# A minibinder against a Deinococcus CBS domain protein

The target was a CBS domain-containing protein from Deinococcus. Its site was a mostly helical surface, with hydrophobic side chains bordered by arginines. All structures and binding outcomes here were computed rather than measured, so each is a prediction.

Target sequence: MNVAALMTPSAVTVTPDHSLPDAARLMRVRGIRRLPVLDGSRLVGIVTDRDLREAMPGHLTTLSMWEATTQLAGVSVREVMRRSVVTTTPDADARDAAYTLLHRRIGGMPVVDDAGAVVGMLTVTDLLRDYARAPEAPADRSGVPDAPAQMEAHHE

Starting binder, 68 residues: SEIFDFSGKTDEQIAQMLRAKKRALRRQGASQAEISAETVSFEDQADAQGMSNDRIFMLFLDIAKDDQ

Co-folded model of the target and the binder:
């Protein structure tokens, strides 16, 4: 199975000039934790909910949540985004992509086609959702794919 | 300090509660000490009702520009 079959297509993205509140709102409204950053059509970075939280300056540890987030309201995505972006391709093997997420200790990555365009996101949630939908075969409760049938199967 | 009930509420509903609180503090001309106390009260109540600090932070950040 390849990445294209499991990925969330048509990734939700931001620009480098969006504010941190813009990114936070988009993450909340769409139920997502990371946004590819596009300058025009070009992938230039990625920003995560963790990146937003870590944007607080150290001397602000005595400020209330209100004061800290007010100071961050003028900060742009460009200032906090990660410029080195781990990516995959639509044709990549999904197991190899899963290994990349695990090895790099990241929860998701942009899926980029041959032209360099972001065509989706592959996340740990996408992989888990696929795993949770797969039926266990009746003759093999370890999930051998010989005869996928609906049955009561679990477990790891 | 105002008592908040977060049970059964969506993030959008909680964001609206926060916006209303920010507007009220501004109308009062609240001091920095009053703002800090109300924020701590909100955070403590959210924690007591099972909200993570990360969720609270993202909601505060979400609305940081909505004060126009």
């Amino acid at each position: 199975m390849n990445v294209a079959a499991l990925m969330t297509p048509s990734a939700v993205t931001v620009t480098p000039d969006h504010s941190l509140p813009d990114a936070a709102r988009l993450m909340r409204v769409r139920g997502i934790r990371r946004l590819p950053v596009l300058d025009g059509s070009r992938l230039v970075g990625i920003v995560t909910d963790r990146d937003l939280r870590e944007a607080m300056p150290g001397h602000l540890t005595t400020l209330s949540m209100w004061e800290a987030t007010t100071q961050l309201a003028g900060v742009s995505v460009r200032e906090v985004m990660r410029r080195s972006v781990v990516t995959t391709t639509p044709d990549a093997d999904a197991r190899d992509a899963a290994y990349t997420l695990l090895h790099r200790r990241i929860g998701g990555m942009p899926v980029v086609d041959d032209a360099g365009a972001v065509v989706g996101m592959l996340t740990v949630t996408d992989l888990l959702r696929d795993y949770a939908r797969a039926p266990e075969a009746p003759a093999d409760r370890s999930g051998v794919p010989d005869a996928p049938a609906q049955m009561e199967a679990h477990h790891e | 300090s105002e008592i908040f009930d977060f049970s059964g509420k969506t993030d959008e509903q909680i964001a609206q509660m926060l916006r209303a609180k920010k507007r009220a503090l501004r109308r009062q001309g609240a001091s920095q000490a009053e703002i800090s106390a109300e924020t701590v009260s909100f955070e403590d109540q959210a924690d007591a009702q099972g909200m993570s600090n990360d969720r609270i932070f993202m909601l505060f950040l979400d609305i940081a520009k909505d004060d126009q």

Each step altered the current lead, the best design so far.

## The hydrophobic patch and its arginine border

Step 1 was K22F+I35F+F57M. Binder Lys22 (helix 1) and Ile35 (helix 2) had touched target Trp66, while Phe57 (helix 3) lay against target Leu52, Arg53, Met56, Met65, Thr69 and Leu72. Once these substitutions were made, the binder was predicted to grip far more loosely than the starting design. No reliable pose emerged. Losing the aromatic ring may have mattered, but that change was not isolated.

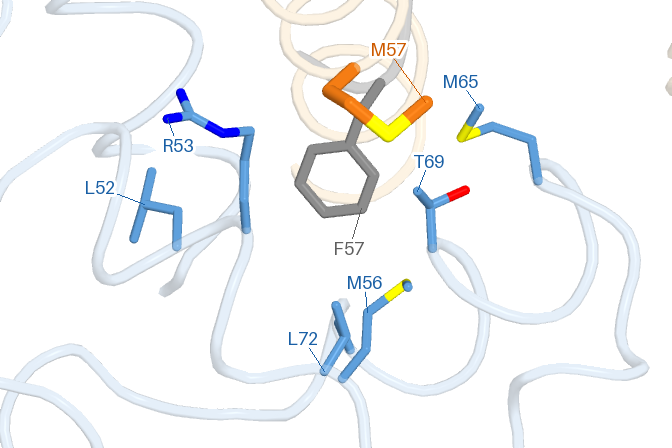
F57M overlaid on the earlier pose near target Leu52, Met56 and Met65, with the old side chain gray, the new one orange and target residues blue. In every panel, a dashed line is a polar contact in that particular model; some don't hold up in repeat predictions, and the text doesn't count them.

Step 2, D62E, lengthened binder Asp62 in helix 3, which had formed salt bridges with target Arg25 and Arg28. The prediction was a large loss for binding, with no dependable placement. Since the charge was preserved, the extra methylene perhaps fitted poorly in this version of the binder.

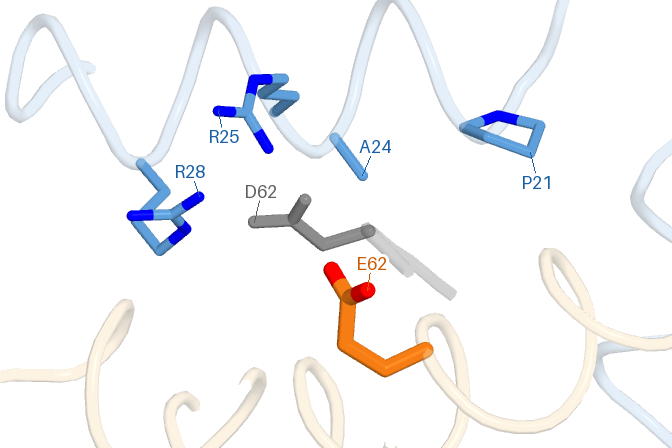
D62E overlaid on the earlier pose near target Arg25 and Arg28.

Step 3 made D54S+L59M+F60E in helix 3. Binder Asp54 had paired with target Arg53, Leu59 had grazed target Arg28, and Phe60 had rested on target Met65, Trp66 and Thr69. Modelled engagement waned sharply, leaving the pose uncertain. A carboxylate against hydrophobic residues could have been responsible, as could the lost salt bridge.

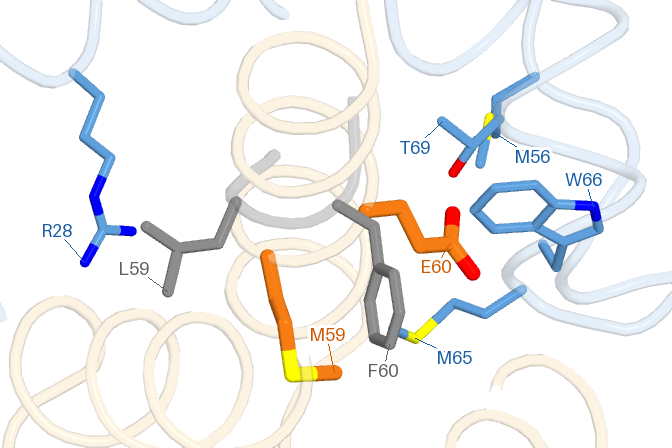
F60E and L59M with target Arg28, Met65, Trp66 and Thr69.

Step 4 was K22R+D44E+F60M. Binder Lys22 and Phe60 had both met target Trp66, whereas Asp44 in helix 2 had no lasting target partner. The current lead was outperformed in the prediction, and all three substitutions were carried forward. Binder Arg22 still touched target Trp66, and Met60 kept target Trp66 and Thr69 but not Met65. In helix 2, Ile35 left target Trp66, Val40 gained target Ser64 and Trp66, and Glu43 added a hydrogen bond to that tryptophan's backbone. The helix may have settled more favorably, though no single substitution could be credited.

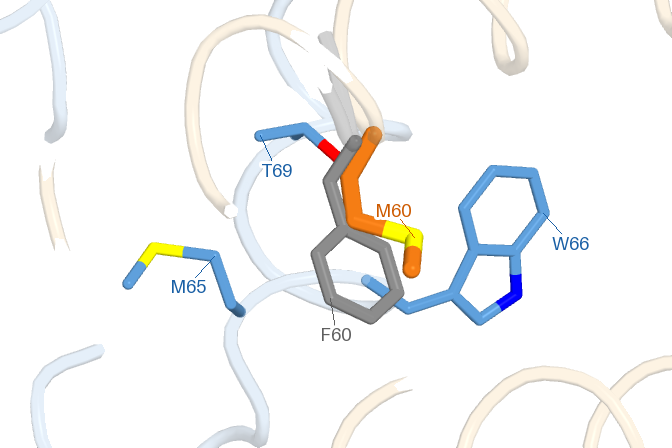
F60M with target Met65, Trp66 and Thr69.

## Along binder helix 3

Step 5, D62N, neutralized binder Asp62, the partner of target Arg25 and Arg28. With this substitution, the expected grip was far looser than the current lead's, and no trustworthy pose was found. Asparagine is close to aspartate in size, which pointed to the missing charge.

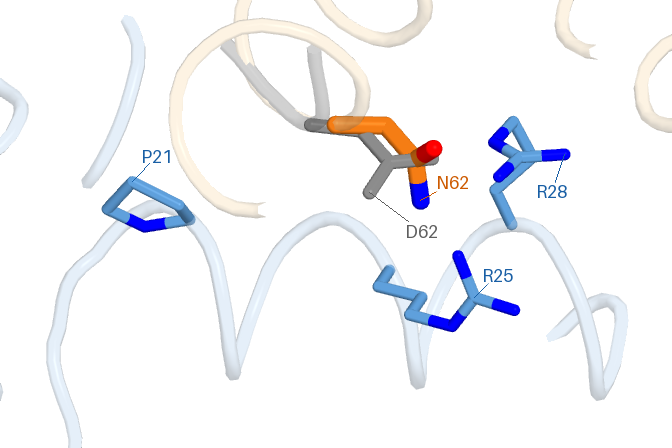
D62N overlaid on the earlier pose near target Arg25 and Arg28.

Step 6, D62T, replaced the same salt-bridging aspartate with a branched alcohol. This was a predicted loss for binding. Binder Thr62 touched target Ala24, Arg25 and Arg28 without salt bridges, and binder Ala64 lost target Trp66. Packing apparently could not replace charge pairing.

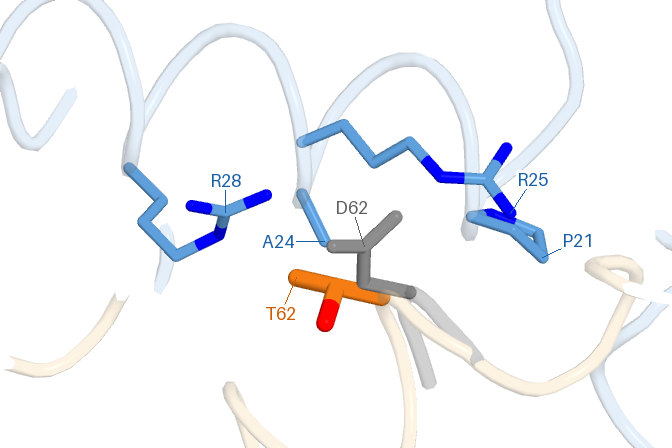
D62T with target Ala24, Arg25 and Arg28.

Step 7 was F57K+L61P+I63T. Binder Phe57 had occupied the hydrophobic patch, Leu61 had touched target Leu20, Pro21, Ala24, Leu52 and Thr69, and Ile63 had met target Trp66. Computed engagement fell steeply, with no credible pose. A buried charge and a helix-breaking proline were both plausible causes, but the three effects could not be separated.

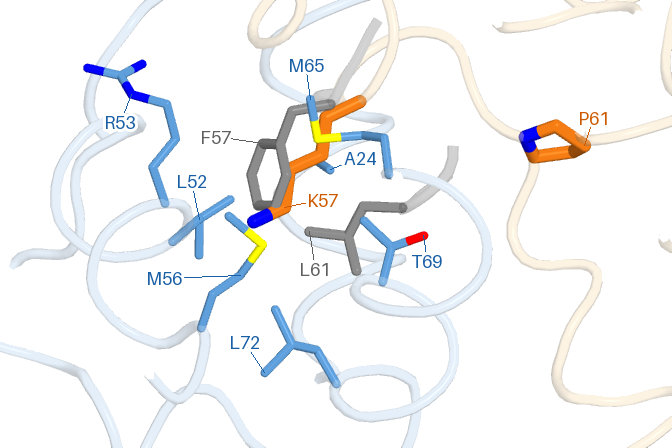
F57K and L61P overlaid on the earlier pose near target Ala24, Leu52 and Met65.

Step 8, F57D, changed only the binder ring lying among target Leu52, Met56 and Met65. The current lead remained by far the better predicted binder. The variant could not be placed reliably, probably because aspartate removed hydrophobic surface and was costly to strip of water.

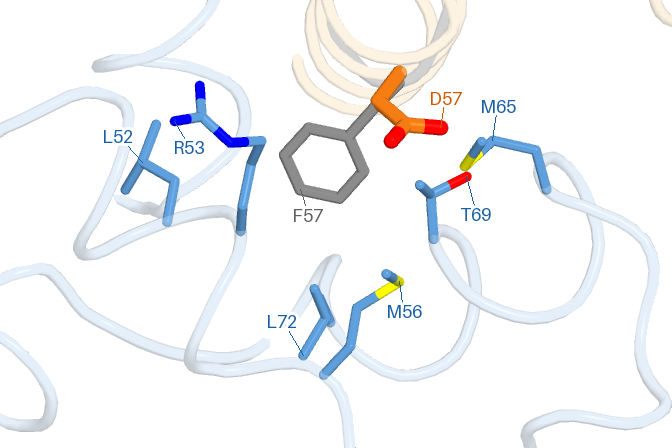
F57D overlaid on the earlier pose near target Leu52, Met56 and Met65.

## Around target Met65 and Trp66

Step 9, N53D, put a charge on binder Asn53, which had touched target Met65 from the start of helix 3. The modelled grip was about as tight as before, so the current lead stayed. Binder Asp53 only brushed target Arg53 and Met65, while binder Asp54 lost its packing against that arginine. Any added attraction may have been offset by poorer contact.

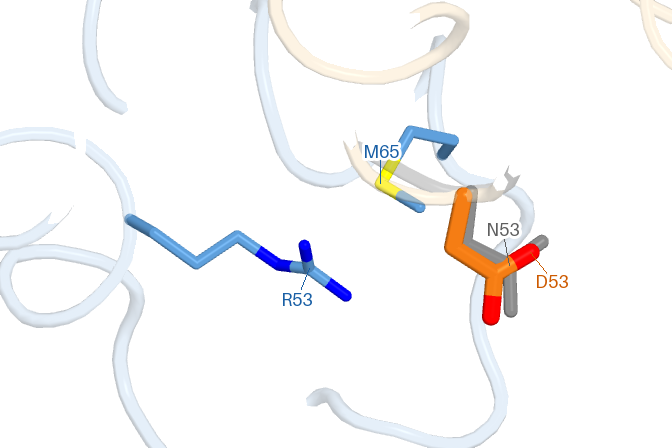
N53D with target Arg53 and Met65.

Step 10, E43N, shortened binder Glu43, which had touched target Ser64 and Met65 and hydrogen-bonded to the backbone of Met65 and Trp66. The computed result was a loss for binding. Binder Asn43 met target Thr62 instead, and binder Val40, Met58 and Ile63 lost target Ser64, Met27 and Trp66, respectively. Glutamate's reach and carboxylate had probably anchored helix 2 to the target backbone.

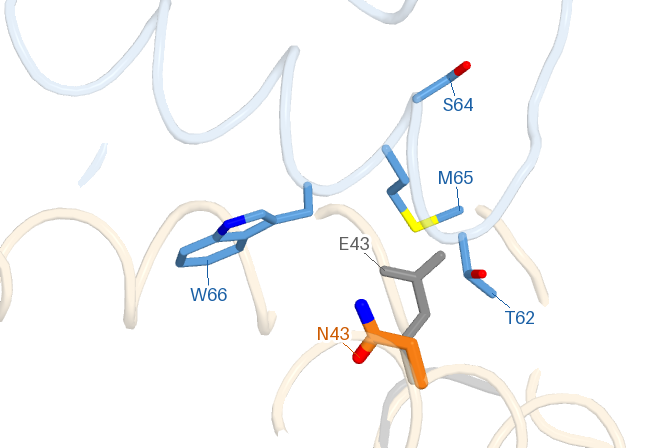
E43N with target Thr62, Ser64, Met65 and Trp66.

Step 11, A64P, replaced binder Ala64, a helix 3 neighbor of target Trp66. Predicted engagement dropped greatly, and the pose was unresolved. Proline lacks the amide hydrogen needed for helical hydrogen bonding, so it likely distorted this turn.

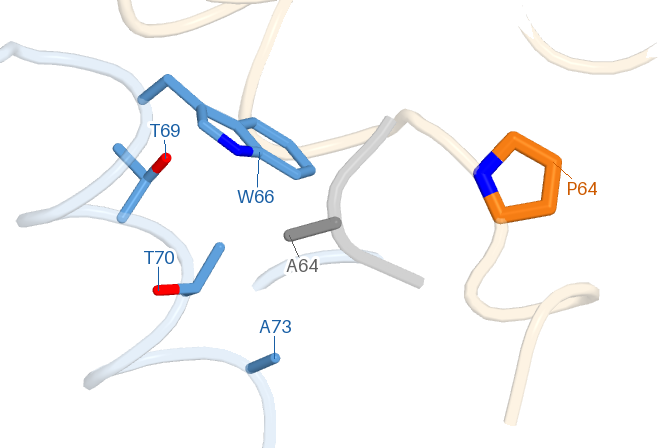
A64P overlaid on the earlier pose near target Trp66, Thr69 and Thr70.

Step 12, V40D, placed an acid where binder Val40 had leaned on target Ser64 and Trp66. The current lead was expected to be much the better binder. No firm pose emerged, perhaps because a carboxylate made a poor partner for the largely nonpolar indole ring.

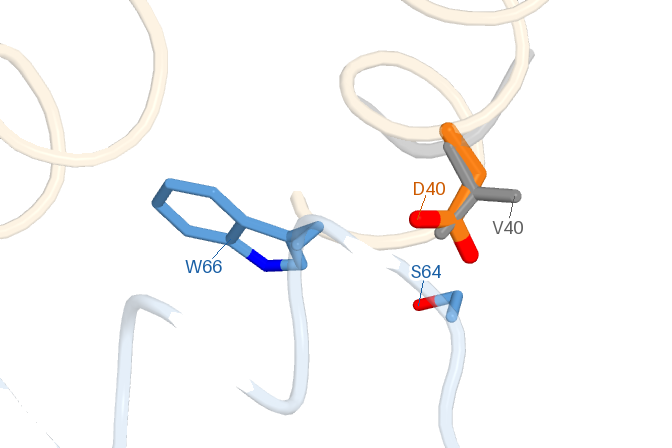
V40D with target Ser64 and Trp66.

## Facing target Arg25 and Arg28

Step 13, R19W, replaced binder Arg19 in helix 1, whose positive charge had sat near target Arg25 and Arg28. Once it was made, the predicted grip loosened drastically, with no reliable placement. Removing repulsion might have seemed helpful, and the contacts did not explain the result. Tryptophan's bulk was one possibility.

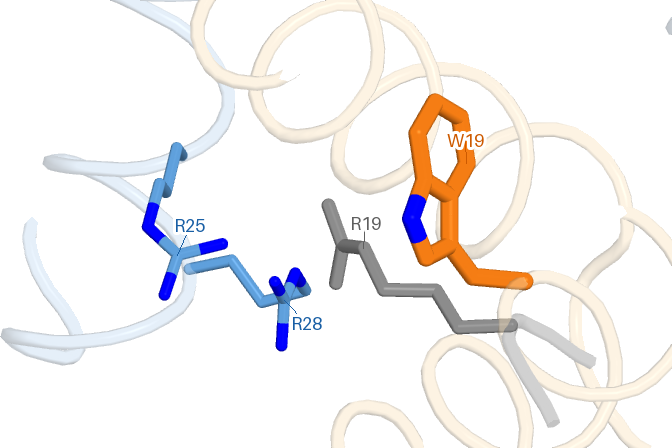
R19W overlaid on the earlier pose near target Arg25 and Arg28.

Step 14 made D62E in the binder carrying K22R+D44E+F60M, where Asp62 still bridged target Arg25 and Arg28. It was a predicted gain for binding, and the variant became the current lead. Binder Glu62 lay against target Arg25 and kept a salt bridge only with Arg28, so the contacts alone did not explain the gain. The contrast with step 2 suggested that the intervening substitutions had changed which side-chain length fitted.

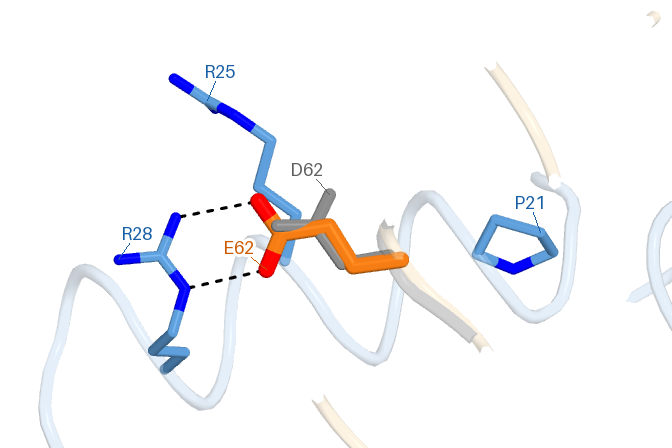
D62E with target Pro21, Arg25 and Arg28.

Step 15, A15L, enlarged binder Ala15 in helix 1, which had only skimmed target Arg28. Modelled engagement waned severely, leaving no dependable pose. There may have been too little room for leucine.

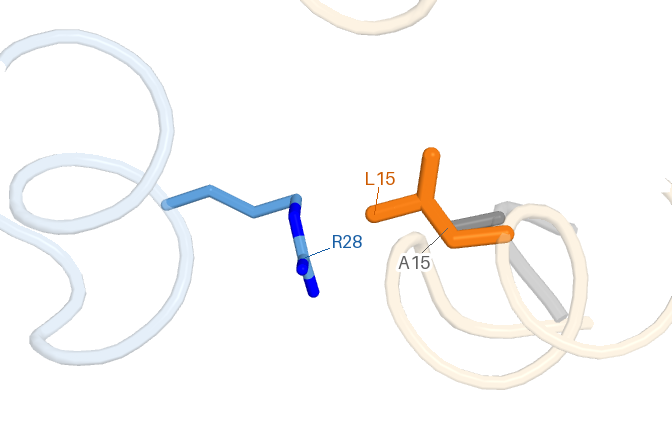
A15L overlaid on the earlier pose near target Arg28.

## The ends of binder helix 3

Step 16, K65G, removed the side chain of binder Lys65, which had touched target Pro21 and formed a salt bridge with target Asp22. The current lead was far outperformed in the prediction, and this variant replaced it. Binder Gly65 made only faint contact with target Pro21 and Ala73, which did not account for the gain. Glycine may have relieved crowding or let the helix end adjust.

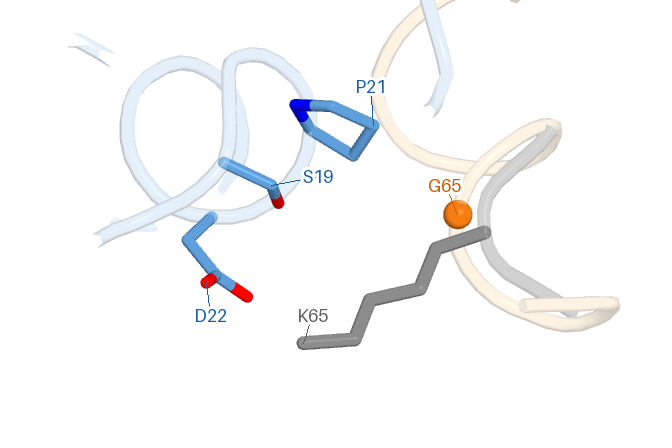
K65G with target Ser19, Pro21 and Asp22.

Step 17, N53E, placed a longer, acidic side chain where binder Asn53 had touched target Met65. The binder was expected to grip about as tightly as the current lead, which was retained. Binder Glu53 kept that contact and added a salt bridge with target Arg53. The costs of shedding water and ordering the side chain may have cancelled the attraction.

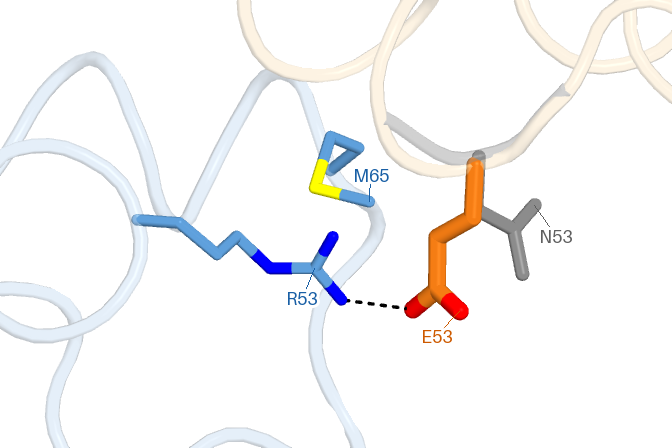
N53E with target Arg53 and Met65.

## The whole interface

The best design carried K22R+D44E+F60M+D62E+K65G and was predicted to bind far better than the start.

Final sequence: SEIFDFSGKTDEQIAQMLRAKRRALRRQGASQAEISAETVSFEEQADAQGMSNDRIFMLMLEIAGDDQ

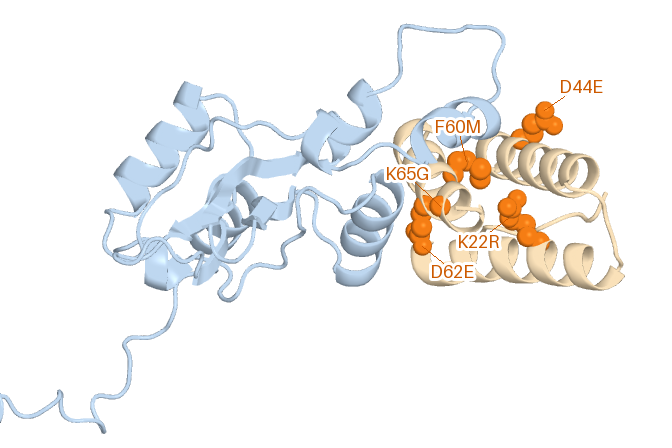
The final complex, with the target pale blue, the binder pale orange and side chains that differ from the start as orange spheres.

The predictions favored a hydrophobic face on binder helix 3, with Phe57 and Leu61 against the patch around target Leu52 and Thr69. Binder Val40 and Met60 supplied nonpolar contact with target Trp66, while Glu43 reached the target backbone there. Acids suited the arginine border: binder Asp54 paired with target Arg53, and binder position 62 did best with a negative charge, its preferred length depending on the rest of the sequence. At binder position 65, glycine was favored over lysine despite the lost salt bridge.

On the binder, the predictions argued against aspartate at positions 40 and 57, neutral residues at 62, asparagine at 43, proline within helix 3, and bulky hydrophobic replacements at 15 and 19.